How to improve a helical minibinder against UPF0122 protein KHY51_09955

The chemical problem here is a mixed surface. The target, UPF0122 protein KHY51_09955 from Bacillota, offered a mostly helical site where greasy side chains lay close to acidic and basic ones. A binder had to cover the greasy part without burying a charge that lacked a partner, and place its own charges where the target could answer them. All structures and binding effects described here were computed, not measured; they are plausible, but only predictions.

Target sequence: MLSDINDITRASLLYDFYGALLTEKQRSVMALYHEENLSLSEIADEYGISRQAVHDALKKAEQALEDYENKLKLIDKLKKTANAAESLKRELKLLEESADIGGQAKIHLRNIKDIVAGLED

Starting 75-residue binder: SGSGSSASRRFRARVKSLSASFLAAKIAGDEERAEEVLKVMKSPEMKARARREAKEASPEDAKPYRAFLYIIKLL

This is the structural model for those sequences.
Amino acid sequence: MLSDINDITRASLLYDFYGALLTEKQRSVMALYHEENLSLSEIADEYGISRQAVHDALKKAEQALEDYENKLKLIDKLKKTANAAESLKRELKLLEESADIGGQAKIHLRNIKDIVAGLED
Amino acid sequence: SGSGSSASRRFRARVKSLSASFLAAKIAGDEERAEEVLKVMKSPEMKARARREAKEASPEDAKPYRAFLYIIKLL
Repeated sequence: MLSDINDITRASLLYDFYGALLTEKQRSVMALYHEENLSLSEIADEYGISRQAVHDALKKAEQALEDYENKLKLIDKLKKTANAAESLKRELKLLEESADIGGQAKIHLRNIKDIVAGLED
Repeated sequence: SGSGSSASRRFRARVKSLSASFLAAKIAGDEERAEEVLKVMKSPEMKARARREAKEASPEDAKPYRAFLYIIKLL
């Protein structure tokens, strides 16, 4: 789960975290645009509104999502944690390859690997 | 269980509602309410079921569980 975070677009992450805070109309428009891949004209036809009104609704929804992230920084924290976990995994692999690990050290290494795996769950 | 089961849809709705309530409380600065909601979110039963449902759901239906679990992990 955590290991996939850098493969997900920012827009998708913002919507995944904060989409439920949008108004019902904003959330519906965002879903049609980002999930169903409808054009602005198709969305406009769906709601019986102008293409400009769709564009304005999308822009307002995107700004609201960014404002929530600016206040809470959840995506920023998540990405920092993911990057730290990847760095730890890389260092643990190098340690295993460059050292004769035995006894107590092997137990501690296994425990650290489990902790890092738990961060990624 | 398969996608579309009534129980899975109800649980997914509950997960969305809890996440939204927590985030809305944080935005409003209502820390007491946020802590109350987070305690419910962090219960062992909620976490275990959210993980199971996320593995069984379609990619789209897994998104609410992924967000829920990330919030818990970070806080």

In the starting model, helices 1 and 4 of the binder did most of the work. On helix 1, Leu23, Lys26 and Ile27 covered target residues Tyr18, Leu21, Tyr68, Lys71 and Leu72. On helix 4, Tyr70 sat among target Met1, Ile5, Phe17 and Leu78, Leu74 lay against target Lys77 and Leu78, and Lys73 reached the chain end around target Gly118 to Asp121. Lys63 and Arg66 both met target Asp16. Each variant below was compared with the template, meaning the best design up to that point.

1. The first variant was p.Tyr70His+p.Leu74Asp, both on binder helix 4. It came out far behind in the prediction, so the template stayed as it was. Tyr70 had touched target Met1, Ile5, Phe17 and Leu78, and also hydrogen-bonded to the backbone of Met1; Leu74 had covered target Lys77 and Leu78. The variant gave no reliable bound model, so its new contacts can't be read. Two more polar side chains in a largely greasy patch probably hurt, though the pair can't be split.

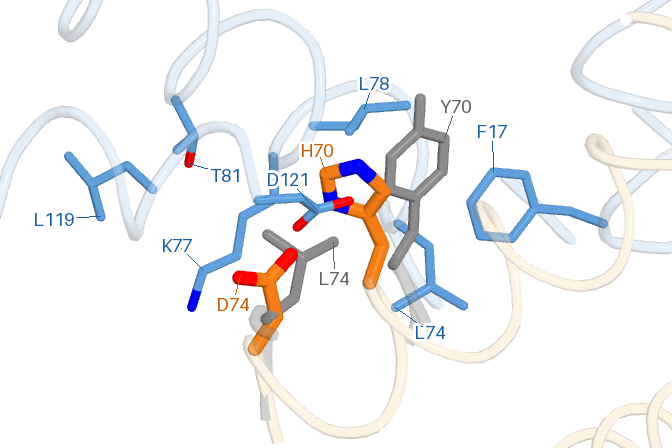
Close-up of p.Tyr70His+p.Leu74Asp, with the old side chains gray, the new ones orange and target residues, including Phe17, Lys77 and Leu78, blue. Throughout, dashed lines are the polar contacts of just the one model drawn; a bond that most other predictions lack is treated as absent in the text.

2. Next came p.Glu36Ser, on helix 2 of the binder. It was predicted to be harmless, with computed binding about level, and it was not carried forward. Neither glutamate nor serine held a lasting contact with the target. Losing a negative charge there probably mattered little because the position sat away from the interface.

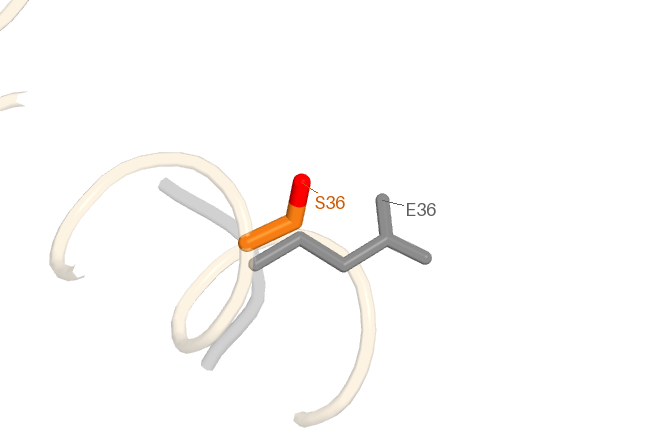
Close-up of p.Glu36Ser; no target residue is near enough to be drawn.

3. The variant p.Ala67Phe changed a small residue on helix 4. Computed binding went down, and alanine stayed in the template. Ala67 had only grazed target Asp16 and Phe17, whereas Phe67 lay firmly against target Phe17 and Leu74. Binder Lys63 also gained a salt bridge with Asp16, and Tyr70 a hydrogen bond to the backbone of target Leu74. However, Leu23 lost Tyr18, Lys26 lost Leu72 and Leu69 lost Met1. The likely reason is bulk: the large ring seems to have cost more contacts nearby than it earned.

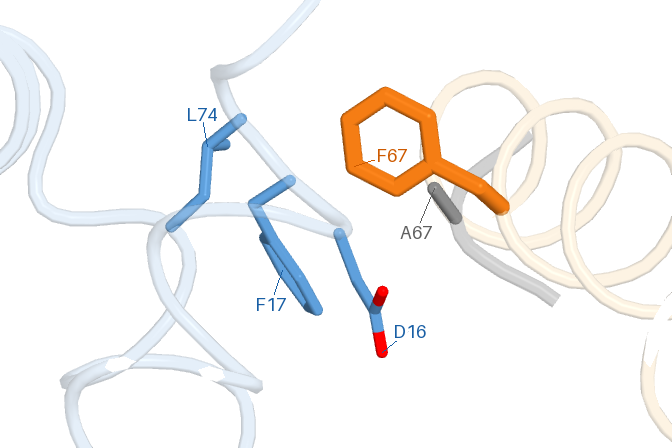
Close-up of p.Ala67Phe beside target Asp16, Phe17 and Leu74.

4. In p.Glu32Lys+p.Tyr70Asp, one mutation was on helix 2 and the other on helix 4. The pair was predicted to be harmful, and the template didn't change. Residue 32 had no steady target contact before or after. Asp70 kept target Phe17 and Leu78 but lost Met1 and Ile5, along with the hydrogen bond to the Met1 backbone. Arg66 and Leu69 also let go of Met1, and Lys73 lost its hydrogen bond to the Gly118 backbone. A negative charge beside greasy residues is a reasonable suspect, but the two mutations weren't tested apart.

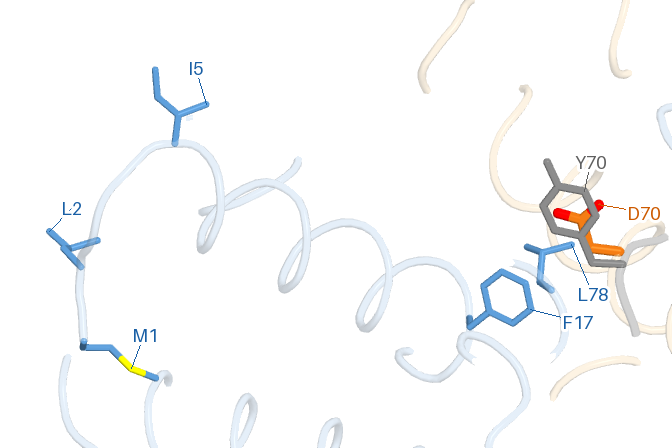
Close-up of p.Tyr70Asp, with target Met1, Leu2, Ile5, Phe17 and Leu78.

5. Position 70 was changed again, this time alone, as p.Tyr70Leu. The variant came out ahead in the prediction and became the new template. Leu70 kept target Met1, Phe17 and Leu78, while giving up Ile5 and the hydrogen bond to the Met1 backbone. Leu23 gained target Leu72, but Ile27 lost Lys71, and Lys73 lost Leu119 packing and its hydrogen bond to the Gly118 backbone. On contacts alone this looks no better than even; perhaps a fully nonpolar side chain simply suited these greasy neighbors.

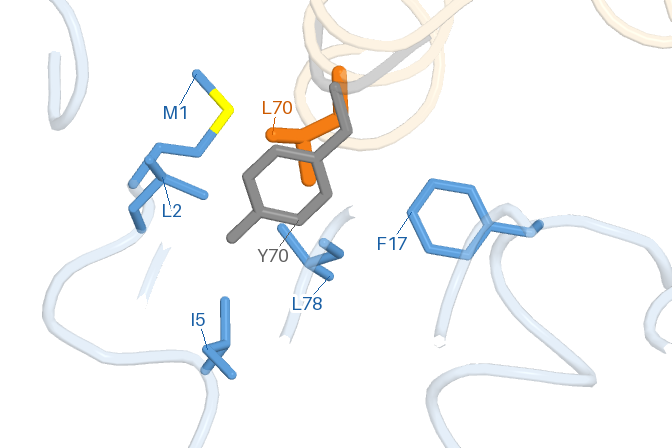
Close-up of p.Tyr70Leu, with target Met1, Leu2, Ile5, Phe17 and Leu78.

6. On that template, p.Leu74Ile swapped one greasy side chain on helix 4 for another. Computed binding was essentially unchanged, and leucine was kept. Leu74 had touched target Leu74, Lys77 and Leu78; Ile74 held Lys77 and Leu78, exchanged target Leu74 for Thr81, and made a hydrogen bond from its own backbone to Lys77. Elsewhere, Ile27 regained Lys71, Arg66 reached Ile8 and Leu70 reached Leu2, while Leu23 lost Leu72. The two side chains are similar in size and greasiness, which fits the tie.

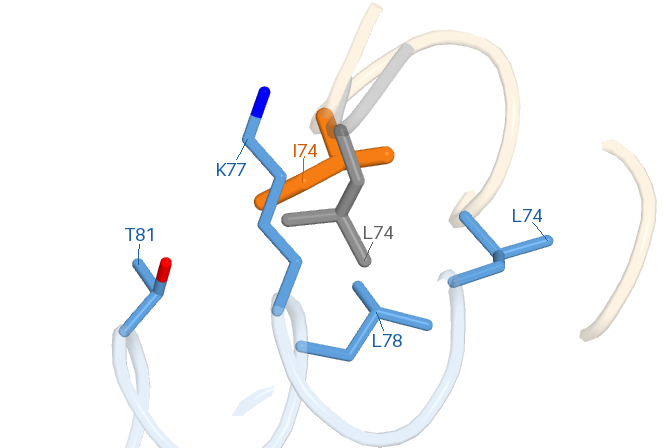
Close-up of p.Leu74Ile, with target Leu74, Lys77, Leu78 and Thr81.

7. The variant p.Lys63Met removed a charge from helix 4. It fell far behind in the prediction, leaving the template alone. Lys63 had rested against target Asp16, an oppositely charged neighbor. With Met63 no trustworthy pose emerged, so there are no new contacts to compare. Methionine can't offer Asp16 a positive charge, which may be part of the cause.

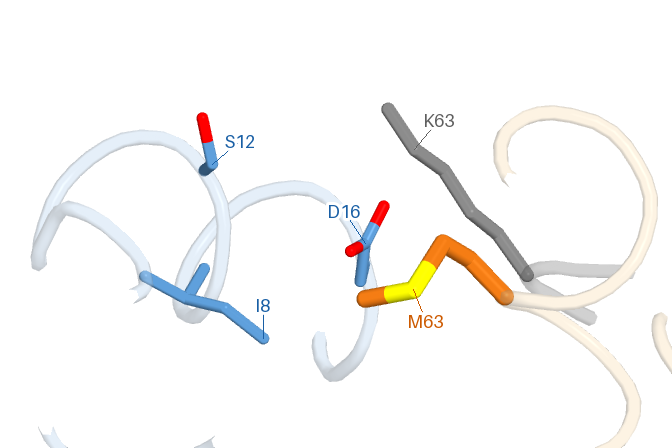
Close-up of p.Lys63Met, with target Ile8, Ser12 and Asp16.

8. Then p.Lys26Leu+p.Leu74Phe paired a helix 1 mutation with one on helix 4. Computed binding went up, and both mutations entered the template. Leu26 covered target Leu72, just as Lys26 had. Phe74 kept target Lys77 and Leu78 and added Leu2 and Thr81, though it dropped target Leu74. The broader reach of the aromatic ring and the greasy match at Leu72 could both have helped; the pair was not separated, so neither can claim the gain.

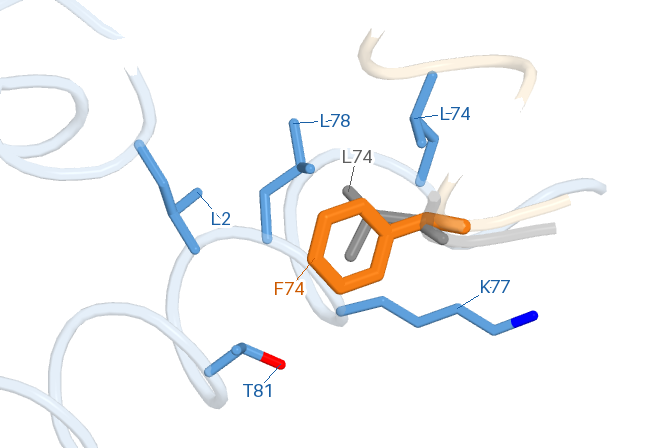
Close-up of p.Leu74Phe, with target Leu2, Leu74, Lys77, Leu78 and Thr81.

9. Two neighbors on helix 4 changed together in p.Lys73Trp+p.Phe74Met. This variant came out behind in the prediction and was dropped. Lys73 had hydrogen-bonded to the backbone of target Gly118, Leu119 and Asp121; Trp73 lost all three and lay against Leu2 instead. Met74 touched only target Leu74 and Leu78, where Phe74 had held Leu2, Lys77, Leu78 and Thr81. Glu60 gained Glu35, and Leu75 lost target Leu74. The missing hydrogen bonds are a plausible cause, but so is the narrower contact at 74.

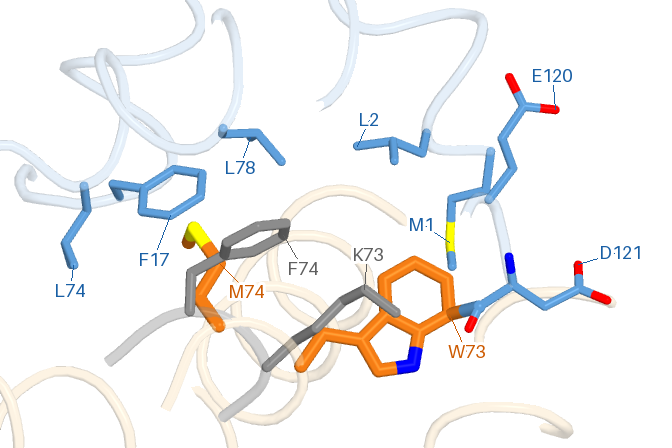
Close-up of p.Lys73Trp+p.Phe74Met, with target residues including Leu2, Leu74, Leu78 and Asp121.

10. On helix 1, p.Ala20Asp was tried alone. It was predicted to be strongly harmful, and the template kept its alanine. Binder Ala20 had made only light contact with target Ala20 and Leu21. The aspartate variant had no dependable pose to examine. A larger, charged side chain facing two nonpolar residues probably explains at least some of the loss.

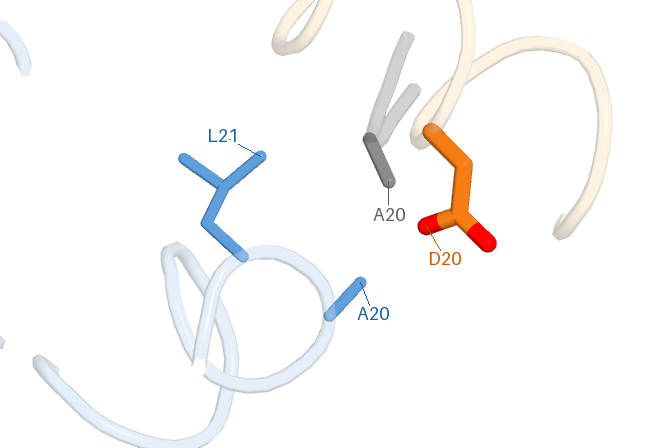
Close-up of p.Ala20Asp on the binder, with target Ala20 and Leu21.

11. Just past helix 4, in a loop, sat p.Leu75Ile. It was predicted to be harmless, and the template was left unchanged. Both leucine and isoleucine lay against target Leu74. Glu60 gained Glu35, Leu70 gained Leu2 and Phe74 gained Leu119, yet the computed result barely moved. A swap between two greasy side chains of the same size would be expected to be mild.

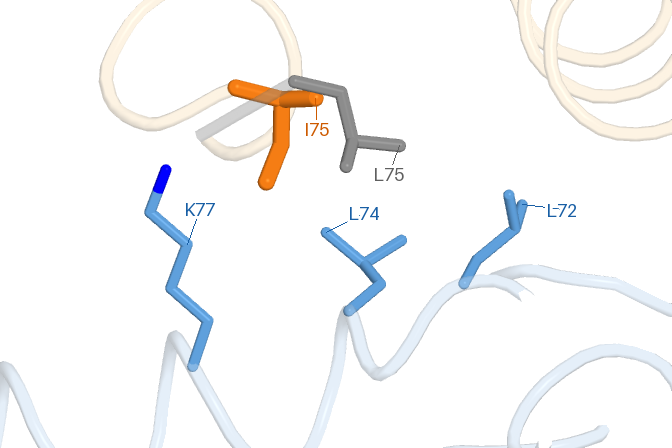
Close-up of p.Leu75Ile, with target Leu72, Leu74 and Lys77.

12. Another double on helix 4 was p.Lys73Ala+p.Phe74Tyr. Computed binding went down, so neither mutation was kept. Ala73 made no steady contact, ending the lysine's hydrogen bonds to the backbone of target Gly118, Leu119 and Asp121. Tyr74 held Leu2, Leu78 and Thr81, lost Lys77, and hydrogen-bonded to the Leu119 backbone. Glu60 also came against Glu35. Since Tyr74 kept much of the old contact, the loss of Lys73 is a fair suspect, though not an isolated one.

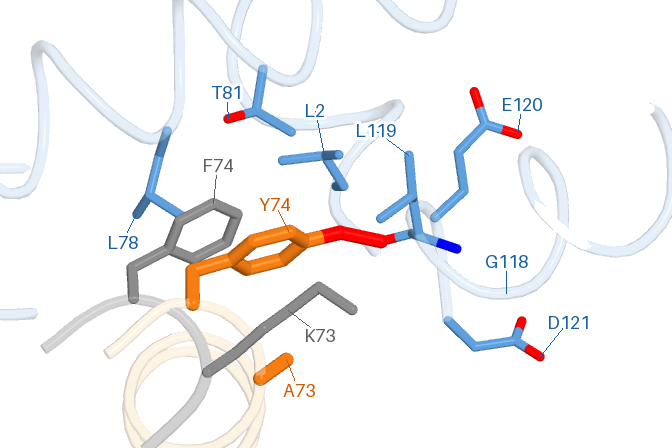
Close-up of p.Lys73Ala+p.Phe74Tyr, with target residues including Leu2, Leu78, Thr81 and Leu119.

13. The variant p.Arg51Ala+p.Phe74Val touched helices 3 and 4. It came out far behind in the prediction, and the template held. Arg51 had formed a salt bridge with target Asp121, which alanine could not replace. Val74 kept Lys77 and Leu78 and gained a hydrogen bond from its own backbone to Lys77, but lost Leu2 and Thr81; Leu70 picked up Leu2. A lost charge pair and a smaller side chain may both have counted, in unknown shares.

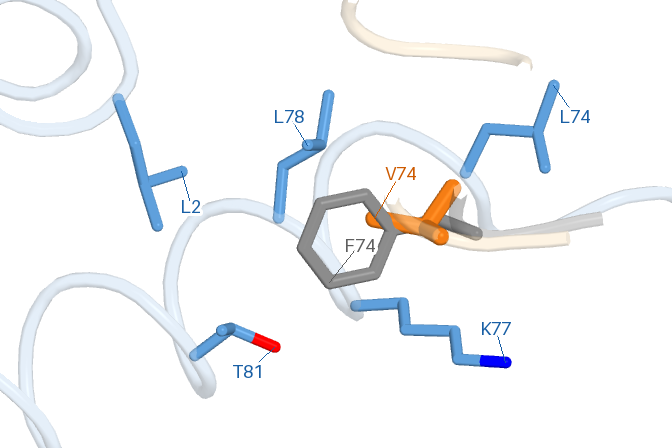
Close-up of p.Phe74Val, with target Leu2, Leu74, Lys77, Leu78 and Thr81.

14. With p.Glu60Met+p.Lys73Gly, both mutations fell on helix 4. The pair was predicted to be harmful and went no further. Glu60 had sat near target Glu35, like charge beside like; Met60 removed that clash and packed against Glu35. Gly73 touched nothing steadily, so the hydrogen bonds to the backbone of Gly118, Leu119 and Asp121 disappeared. Phe74 also lost Leu2, and Leu75 lost target Leu74. Whatever relief came at position 60, it evidently didn't make up for the rest.

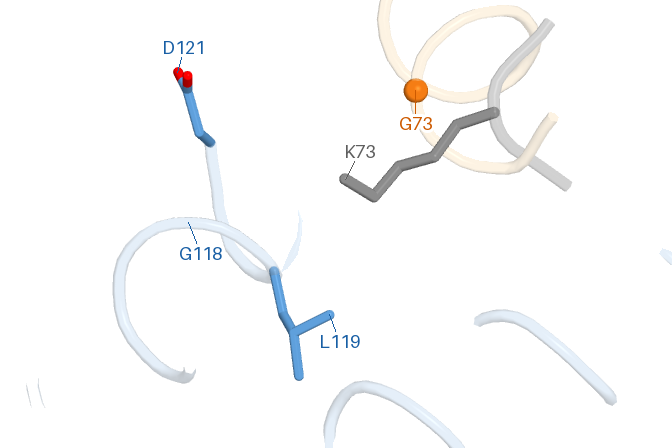
Close-up of p.Lys73Gly, with target Gly118, Leu119 and Asp121.

15. Helices 1 and 4 were both altered in p.Ile27Ala+p.Arg66Thr. Computed binding dropped sharply, and the template survived intact. Ile27 had covered target Tyr68 and Leu72, while Arg66 had packed against Met1 and formed a salt bridge with Asp16. No convincing pose came back for the variant. Less greasy surface at 27 and no positive charge at 66 are both likely contributors, but they can't be ranked.

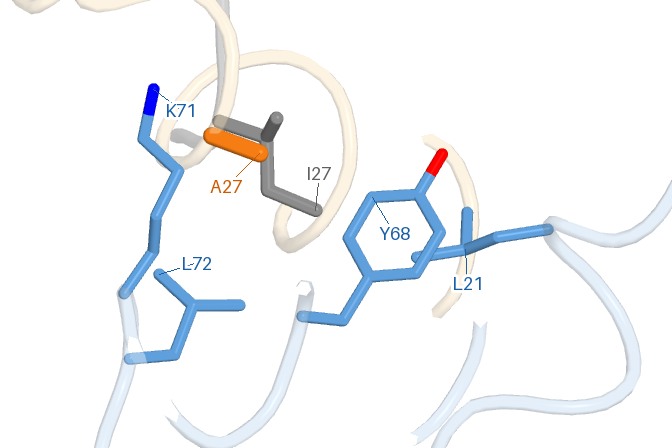
Close-up of p.Ile27Ala, with target Leu21, Tyr68, Lys71 and Leu72.

16. Position 63 on helix 4 was revisited with p.Lys63Asn. The variant did far worse in the prediction, and lysine stayed. Lys63 had been lying against target Asp16; the asparagine model settled into no reliable pose. Asparagine is polar but shorter and uncharged, so a weaker match to Asp16 is a possible reason.

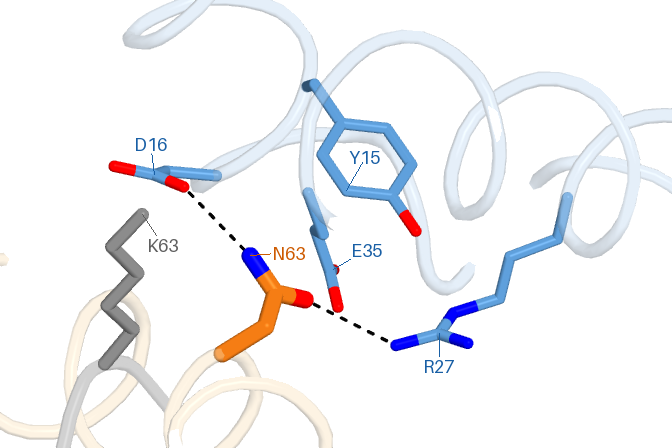
Close-up of p.Lys63Asn, with target Tyr15, Asp16, Arg27 and Glu35.

17. Near the start of helix 1, p.Ser6Pro was tested. Computed binding stayed about the same, and serine remained in the template. Neither residue had a steady contact with the target, which fits the flat result.

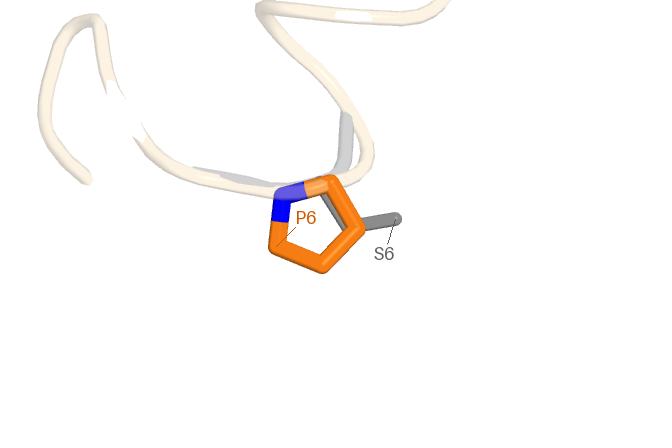
Close-up of p.Ser6Pro; no target residue is near enough to be drawn.

18. Finally, p.Ile27Leu+p.Lys63Asn joined a helix 1 mutation to one on helix 4. The pair came out level with the template in the prediction and was not adopted. Leu27 held target Tyr68 and Leu72 and added Lys71, while Asn63 hydrogen-bonded to Asp16 through its own backbone. Arg12 and Lys16 gained salt bridges with Glu35, and binder Ala20 met target Ala20; Lys73 lost its hydrogen bond to the Leu119 backbone. Those new contacts may have offset the loss of Lys63, whose charge was evidently not essential in every setting.

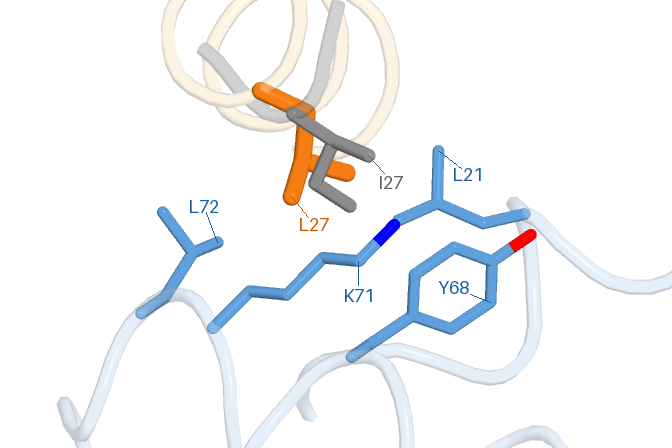
Close-up of p.Ile27Leu, with target Leu21, Tyr68, Lys71 and Leu72.

The best design overall was therefore the start plus p.Lys26Leu+p.Tyr70Leu+p.Leu74Phe, predicted to bind far better than the start.

Final binder: SGSGSSASRRFRARVKSLSASFLAALIAGDEERAEEVLKVMKSPEMKARARREAKEASPEDAKPYRAFLLIIKFL

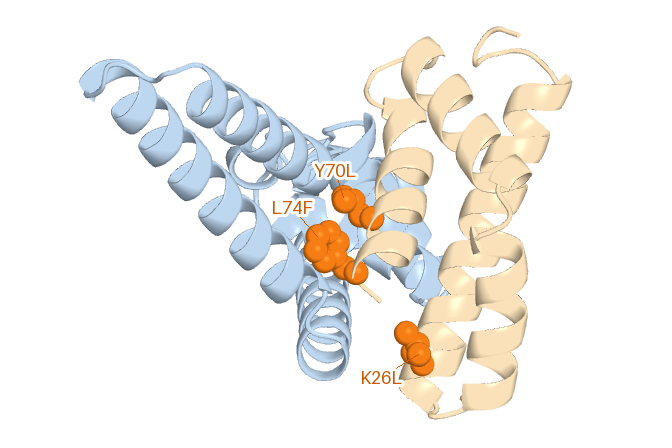
The whole final complex, target pale blue and binder pale orange, with the side chains that differ from the start as orange spheres.

What did this target want from a binder? The predictions favored a greasy strip on helices 1 and 4. At position 70, leucine beat tyrosine in a clean comparison, and the variants with histidine or aspartate there lost. At 74, leucine and isoleucine were equivalent, and phenylalanine arrived with a gain shared with Leu26; methionine, tyrosine and valine appeared only in losing pairs. Position 27 accepted leucine in a neutral pair, while alanine sat in a failing one. Positions 20 and 67 favored staying small: aspartate at 20 and phenylalanine at 67 each lost alone.

Around that strip, the predictions favored long, positively charged side chains. Lys73 served the backbone of target Gly118, Leu119 and Asp121, and all three variants lacking it fell behind, though always with a second mutation. Arg51 near Asp121 and Arg66 near Asp16 looked worth keeping, on similarly shared evidence. Lys63 was the safer choice beside Asp16, since methionine and asparagine failed alone, even if asparagine was tolerated alongside Leu27. The main things to avoid were acidic groups in the greasy strip, bulk at its small positions, and trading away the charged contacts at its edge.